# Fitting a minibinder to UPF0102 protein JGU72_01285

A leucine-rich helix bordered by arginines, a glutamate and tyrosines poses a mixed chemical problem: a partner must cover greasy surface without stranding the polar groups around it. This site belongs to the bacterial UPF0102 protein JGU72_01285, and the sequence shown may be just one domain of it.

Target: MGNKLALGAYGEGLAAEFLTAAGMTITHRNWRCRYGELDIVGQIGDEIVFVEVKTRTGRGFGIPAEAVTLDKQGRIRRLALLWLAERAGTYAPIRFDVVSVLIEFGREPVIEHLPGVF

Starting binder, 63 residues: MKPPSKEELLSFIDQKFPIIISFNPSDSEIIFIVKILIDNLNPDPEMKKALYKRLEEFIKKRQ

Co-folded model of the target and the binder:
Amino acid sequence: MGNKLALGAYGEGLAAEFLTAAGMTITHRNWRCRYGELDIVGQIGDEIVFVEVKTRTGRGFGIPAEAVTLDKQGRIRRLALLWLAERAGTYAPIRFDVVSVLIEFGREPVIEHLPGVF
Amino acid sequence: MKPPSKEELLSFIDQKFPIIISFNPSDSEIIFIVKILIDNLNPDPEMKKALYKRLEEFIKKRQ
């Protein structure tokens, strides 16, 4: 239990640092409501960006680690809608990104940012 | 604690509707968010049911 939770939190922290260095102003991390959770919400330029962080420890199984299922995509869109509806007076174009974080013992983390993937 | 009037509910939804539409949502996404906005205001059960039905009729007319 603790290893997966700690690893996920560590990976999300690395993703947040990466995105900040890339110019994102992060407004929320782990935004929660009764319907689920959004990993990272931020802004790059005029776009509001919703980021799903995928942390993994192994390089190798057939499905790309960055893939987000259609069901998960729909859930993320609904949570983003809720996030937007709770804000006052804001209009902006939106974007959904994935950040993949590969963590391996004895190696530097590998971070891959996939902008606008859905 | 006190349930909102129908007019208060409609005003609240009208305030949020431009934000919702700017998201370019599907009909099912509109139904999802508006039902949640209604629920969050804790209307009495008959008002909730009537508003849900009006929402579904509104979506149907968009077709």

All structures and changes in binding here are predictions, not measurements. Replacements are always in the binder, and the residues they contact are the target's. Each design is built on and compared with the current lead, initially the starting binder, which has no reliably modelled position on the target.

## Design 1

The replacements p.Ile20Leu + p.Ile33Met alter the binder's first and second helices, where neither isoleucine has an established contact. When they are applied, binding is predicted to weaken. The binder still finds no settled position, so no contacts explain the decline, and the starting sequence stays.

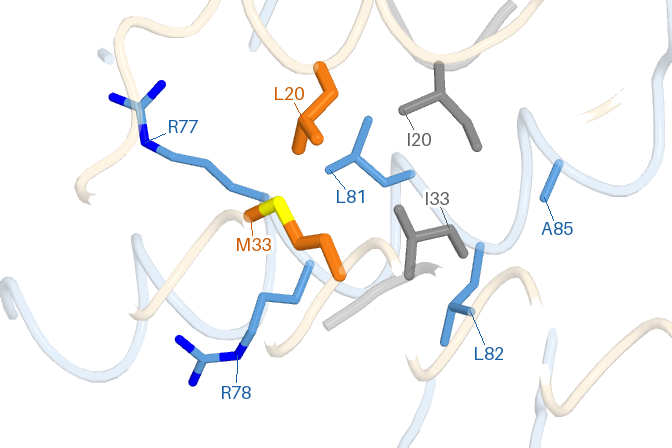
The replacements p.Ile20Leu + p.Ile33Met near target Arg77, Leu81 and Leu82, with old side chains gray, new ones orange and target residues blue. Dashes in these pictures mark polar contacts in a single prediction; the text goes by what most predictions agree on, which may be fewer bonds.

## Design 2

In p.Ile20Leu + p.Phe23Gln + p.Asn40Gln, two first-helix residues and one second-helix residue change, none with a defined partner. Predicted binding improves, and this becomes the current lead.

A docked arrangement emerges. Leu20 rests on target Leu81, and Gln40 hydrogen-bonds to Glu86. Gln23 lies against Leu81, Leu84 and Ile94, bonds to the backbone of Ala92, and uses its own backbone to bond to Arg77. These directional bonds may fix the orientation, though no replacement is isolated.

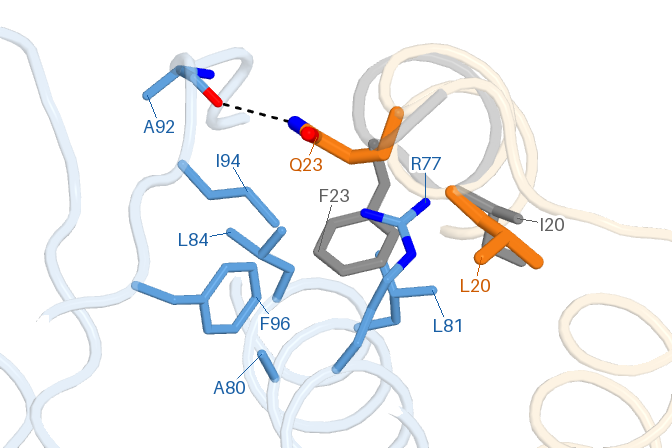
The replacements p.Ile20Leu + p.Phe23Gln near target Arg77, Leu81, Leu84, Ala92 and Ile94.

## Design 3

Next comes p.Lys16Gln + p.Ile36Thr. First-helix Lys16 touches target Ala85 and hydrogen-bonds to its backbone, while second-helix Ile36 sits against Tyr35 and Leu82. In summary, this is a large predicted setback. The docking becomes uncertain, perhaps because glutamine lacks lysine's reach and charge, or because threonine brings a hydroxyl to a greasy patch.

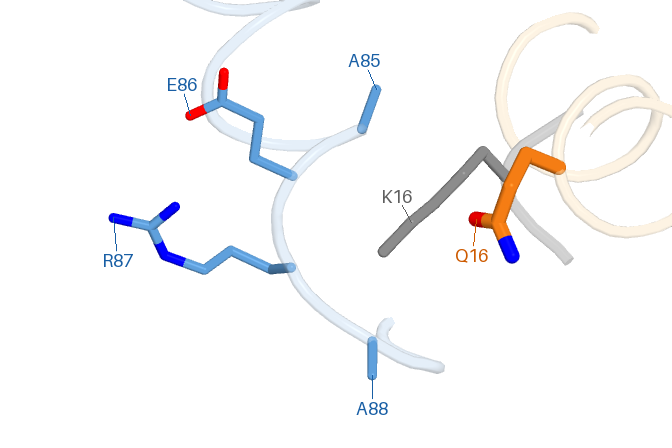
The replacement p.Lys16Gln beside target Ala85, Glu86 and Arg87.

## Design 4

The single replacement p.Gln23Glu changes the residue that contacts target Arg77, Leu81, Leu84, Ala92 and Ile94. Its computed consequence is much worse binding, with no dependable placement. Glutamate has nearly glutamine's shape, but it probably cannot donate a hydrogen bond to the Ala92 backbone and would bury a negative charge among nonpolar side chains.

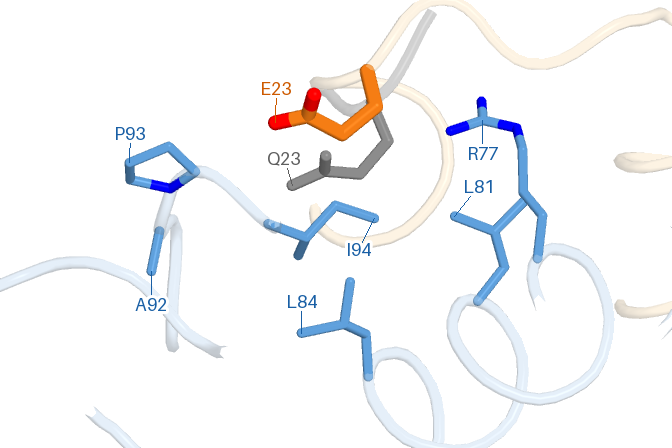
The replacement p.Gln23Glu among target Arg77, Leu81, Leu84, Ala92 and Ile94.

## Design 5

The set p.Lys16Arg + p.Leu20Phe + p.Glu29Met alters contacts with target Ala85, Leu81 and Arg77, respectively. Second-helix Glu29 forms a salt bridge with that arginine and also touches Leu81. With these applied, binding should weaken sharply. No clear docking survives. Methionine cannot keep the salt bridge, but the two bulkier residues could also be responsible.

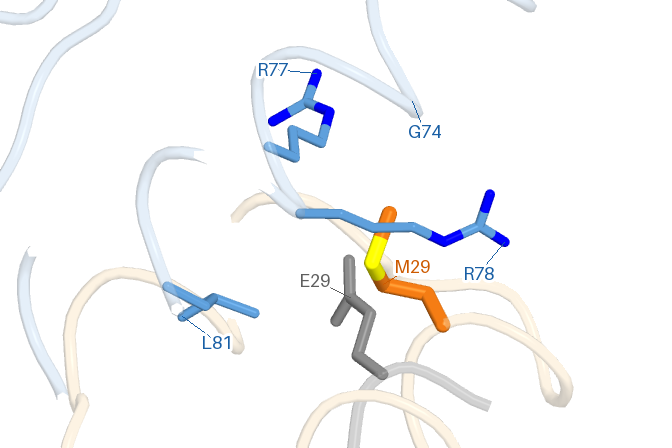
The replacement p.Glu29Met near target Arg77, Arg78 and Leu81.

## Design 6

The replacement p.Asn24Pro falls in the loop after the binder's first helix, where asparagine only grazes target Arg77. Predicted binding suffers heavily, and the binder loses its defined position. So slight a contact does not explain this; proline may force the backbone into a shape that displaces neighbouring Gln23.

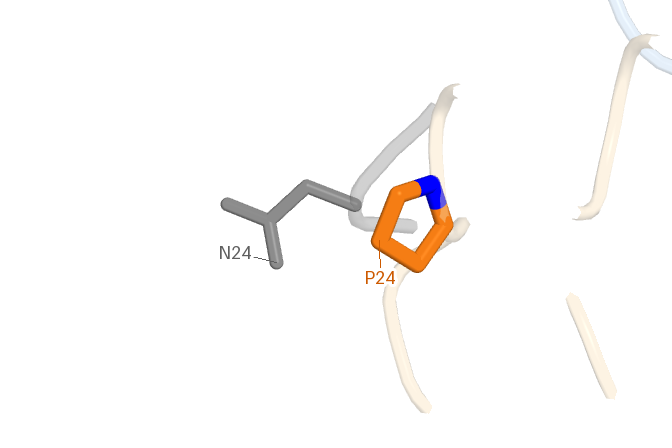
The replacement p.Asn24Pro, with no target residue near enough to be drawn.

## Design 7

With p.Phe32Ala, the second helix gives up a ring that lies against target Tyr35 and Arg78. The computed verdict is a setback. Alanine only brushes Arg78, and although binder Ile33 now reaches that arginine, it apparently cannot make up for the ring's broad surface. The current lead keeps Phe32.

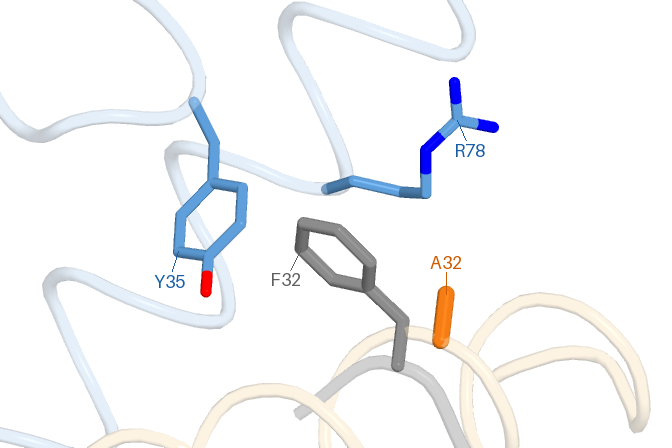
The replacement p.Phe32Ala beside target Tyr35 and Arg78.

## Design 8

The combination p.Lys16Phe + p.Glu29Lys + p.Phe32Leu changes the residues that bond to target Ala85, pair with Arg77, and cover Tyr35 and Arg78. Modelled binding worsens greatly, leaving no trustworthy arrangement. Plausible causes include a lost hydrogen-bond donor, a positive charge facing arginine and a missing aromatic face, but they cannot be separated.

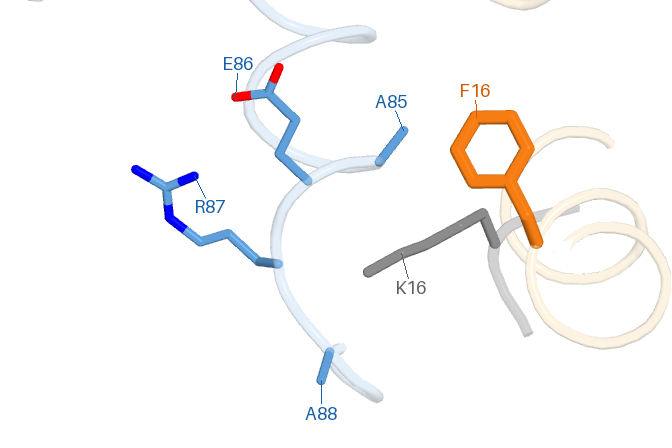
The replacement p.Lys16Phe beside target Ala85, Glu86 and Arg87.

## Design 9

In p.Ile19Thr + p.Asn24Glu + p.Ile36Trp, first-helix Ile19 starts against target Leu84 and Tyr91, Asn24 at the edge of Arg77, and Ile36 against Tyr35 and Leu82. Once these are applied, binding is expected to weaken severely. The docking is unresolved. Threonine may cover too little nonpolar surface, or tryptophan may be too large for its space.

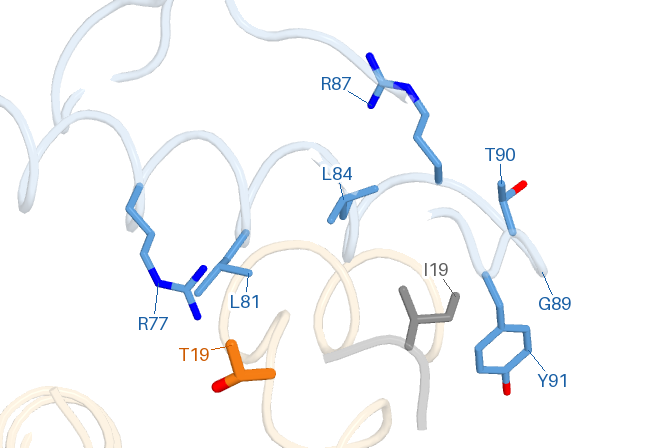
The replacement p.Ile19Thr near target Leu81, Leu84 and Tyr91.

## Design 10

The pair p.Gln23Glu + p.Ile33Trp alters the hydrogen-bond partner of target Ala92 and an isoleucine that rests on Leu81 and Leu82. Predicted binding suffers badly, with no stable placement. Glu23 does this alone in design 4, so little can be inferred about the tryptophan.

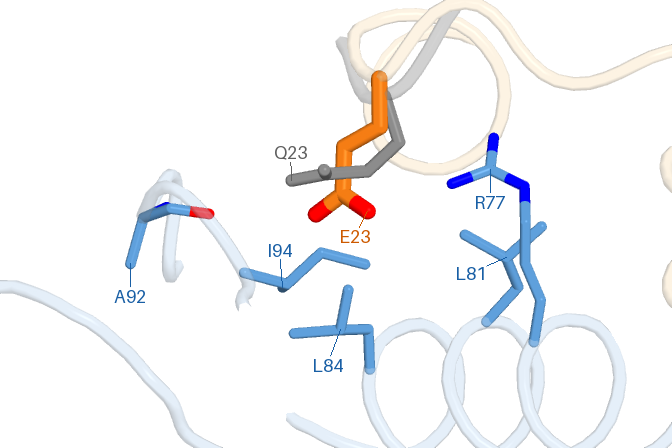
The replacement p.Gln23Glu near target Leu81, Leu84, Ala92 and Ile94.

## Design 11

Both parts of p.Lys16Glu + p.Ser22Thr lie in the first helix, where Lys16 bonds to target Ala85 and Ser22 touches Tyr91. The prediction amounts to a major setback, without a credible docked structure. Glutamate cannot donate lysine's hydrogen bond and may be repelled by target Glu86, although threonine's branching could also matter. Design 2 remains the current lead.

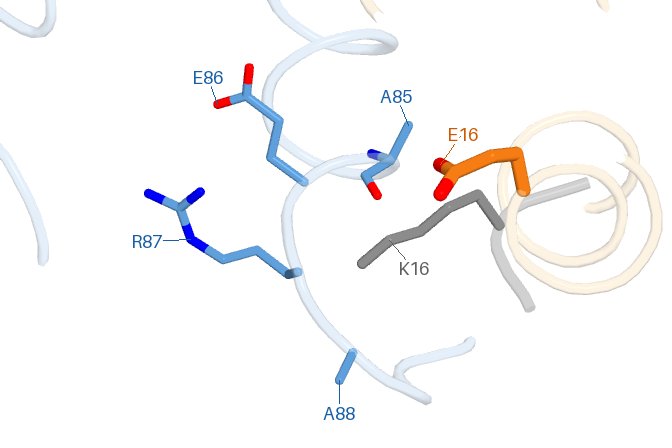
The replacement p.Lys16Glu beside target Ala85, Glu86 and Arg87.

## Design 12

The pair p.Gln23Arg + p.Lys53Gln changes the glutamine between target Arg77 and Ala92, along with a third-helix lysine that has no steady contact. Computed binding improves, and both replacements enter the current lead.

Arg23 keeps the Arg77 and Ala92 bonds and the contacts with Leu81 and Leu84. It adds a bond to the Thr90 backbone but leaves Ile94, while binder Leu20 parts from Leu81. Arginine, like glutamine, donates hydrogen bonds, which probably suits these backbone groups. Gln53 has no steady partner either, but an indirect contribution remains possible.

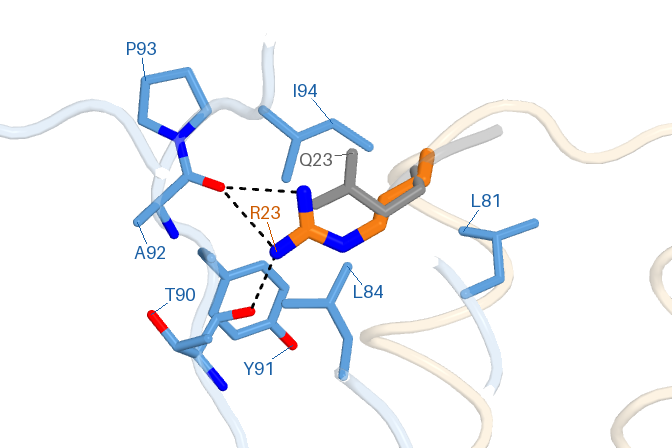
The replacement p.Gln23Arg near target Leu84, Thr90, Tyr91 and Ala92.

## Design 13

The set is p.Ser22Gln + p.Arg23Gln + p.Pro25Ala + p.Ile36Ala. Ser22 touches target Tyr91, Arg23 bonds to Arg77, Thr90 and Ala92, loop residue Pro25 skims Arg77 and Leu81, and Ile36 meets Tyr35 and Leu82. When all four are applied, binding should strengthen, so they are carried forward.

Gln22, Ala25 and Ala36 keep their predecessors' partners. Gln23 gives up Thr90 but touches Tyr91 and Ile94. Binder Leu37 shifts from target Ala85 to Leu82, and binder Ile19 leaves Gly89 and Tyr91. The smaller Ala36 may let the helix settle differently, but the gain belongs to the whole set.

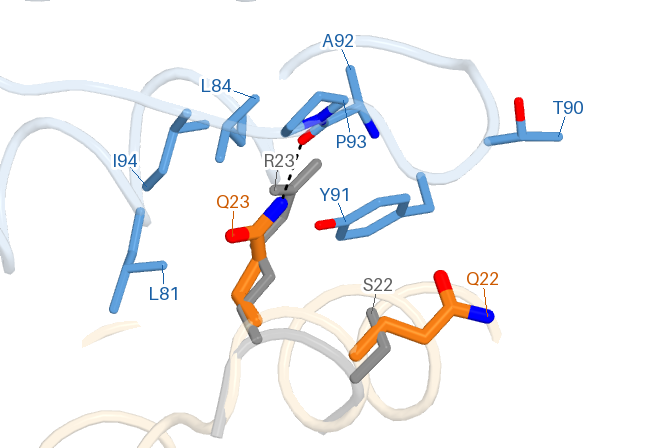
The replacements p.Ser22Gln + p.Arg23Gln near target Leu84, Tyr91, Ala92 and Ile94.

## Design 14

In p.Lys16Ile + p.Gln22Ala + p.Glu29Ala + p.Asp39Thr, the first three old residues engage target Ala85, Tyr91 and Arg77, while second-helix Asp39 only just reaches Tyr35. Predicted binding suffers greatly, and no firm docking remains. Removing both the Lys16 hydrogen bond and the Glu29 salt bridge is a likely, though unisolated, cause.

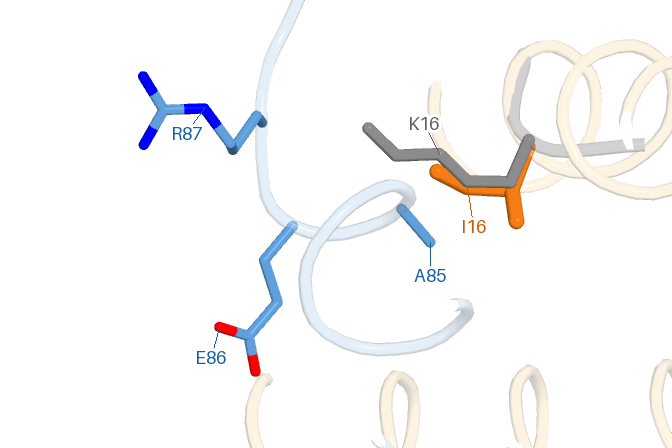
The replacement p.Lys16Ile beside target Ala85, Glu86 and Arg87.

## Design 15

The replacement p.Ile33Val trims one carbon from a side chain resting on target Leu81 and Leu82. The computed result is an improvement, and this becomes the current lead. Valine retains both contacts, binder Leu20 returns to Leu81, and the backbone of binder Asn24 gains a hydrogen bond to Arg77. The smaller residue probably allows a closer fit.

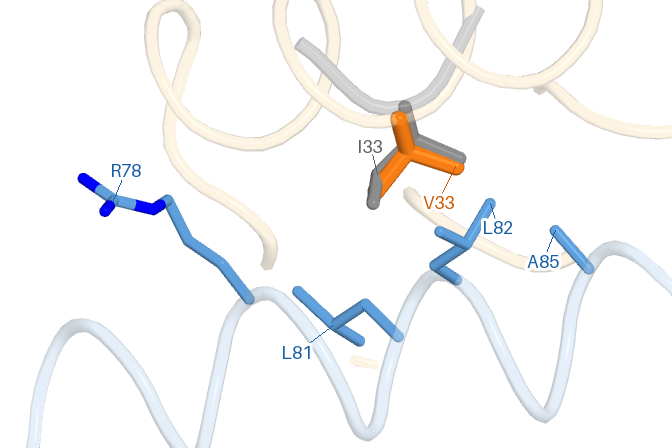
The replacement p.Ile33Val near target Arg78, Leu81, Leu82 and Ala85.

## Design 16

The pair p.Leu20Lys + p.Glu29Arg replaces two residues touching target Leu81, the second also salt-bridged to Arg77. Modelled binding worsens steeply, and the binder's position becomes indeterminate. A charge beside leucine and an arginine facing arginine are both plausible penalties.

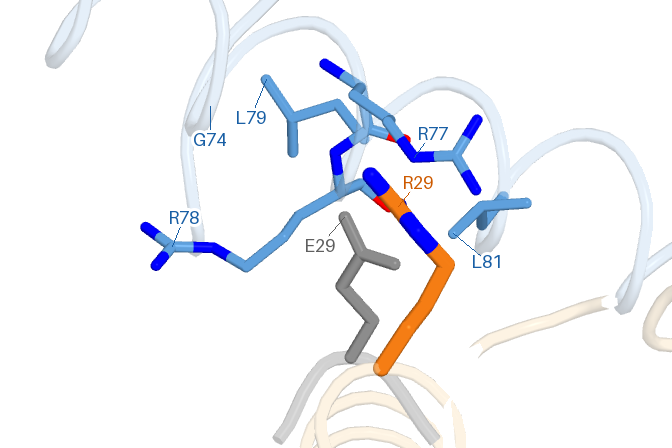
The replacement p.Glu29Arg near target Arg77, Arg78 and Leu81.

## What this target wants

Design 15 is the best overall, with a confidently modelled interface and far better predicted binding than the start.

Final binder: MKPPSKEELLSFIDQKFPILIQQNASDSEIIFVVKALIDQLNPDPEMKKALYQRLEEFIKKRQ

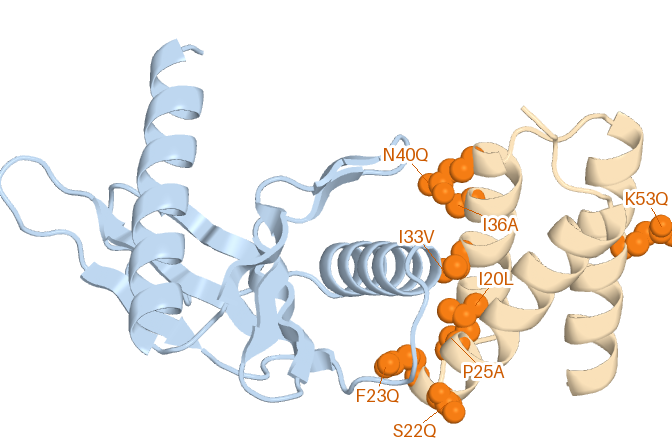
The final complex, with the target pale blue, the binder pale orange and side chains that differ from the start as orange spheres.

The predictions favor nonpolar binder residues over target Leu81 and Leu82: Leu20, Leu37 and the compact Val33 and Ala36. They also favor a broad ring at binder position 32, against target Tyr35 and Arg78. Binder position 23 appears to need a long hydrogen-bond donor, glutamine or arginine, that can lie along the leucines and reach the Ala92 backbone.

Around this core, the favored design pairs binder Lys16 with target Ala85, Gln22 with Tyr91, Glu29 with Arg77, Asp39 with Tyr35 and Gln40 with Glu86. The binder's backbone at positions 23 and 24 also holds Arg77.

The clearest things to avoid are glutamate at 23, proline at 24 and alanine at 32, each predicted to harm binding on its own. Every design that replaces Lys16 or Glu29, or introduces tryptophan at 33 or 36, is also predicted to bind far worse, though always with other replacements present.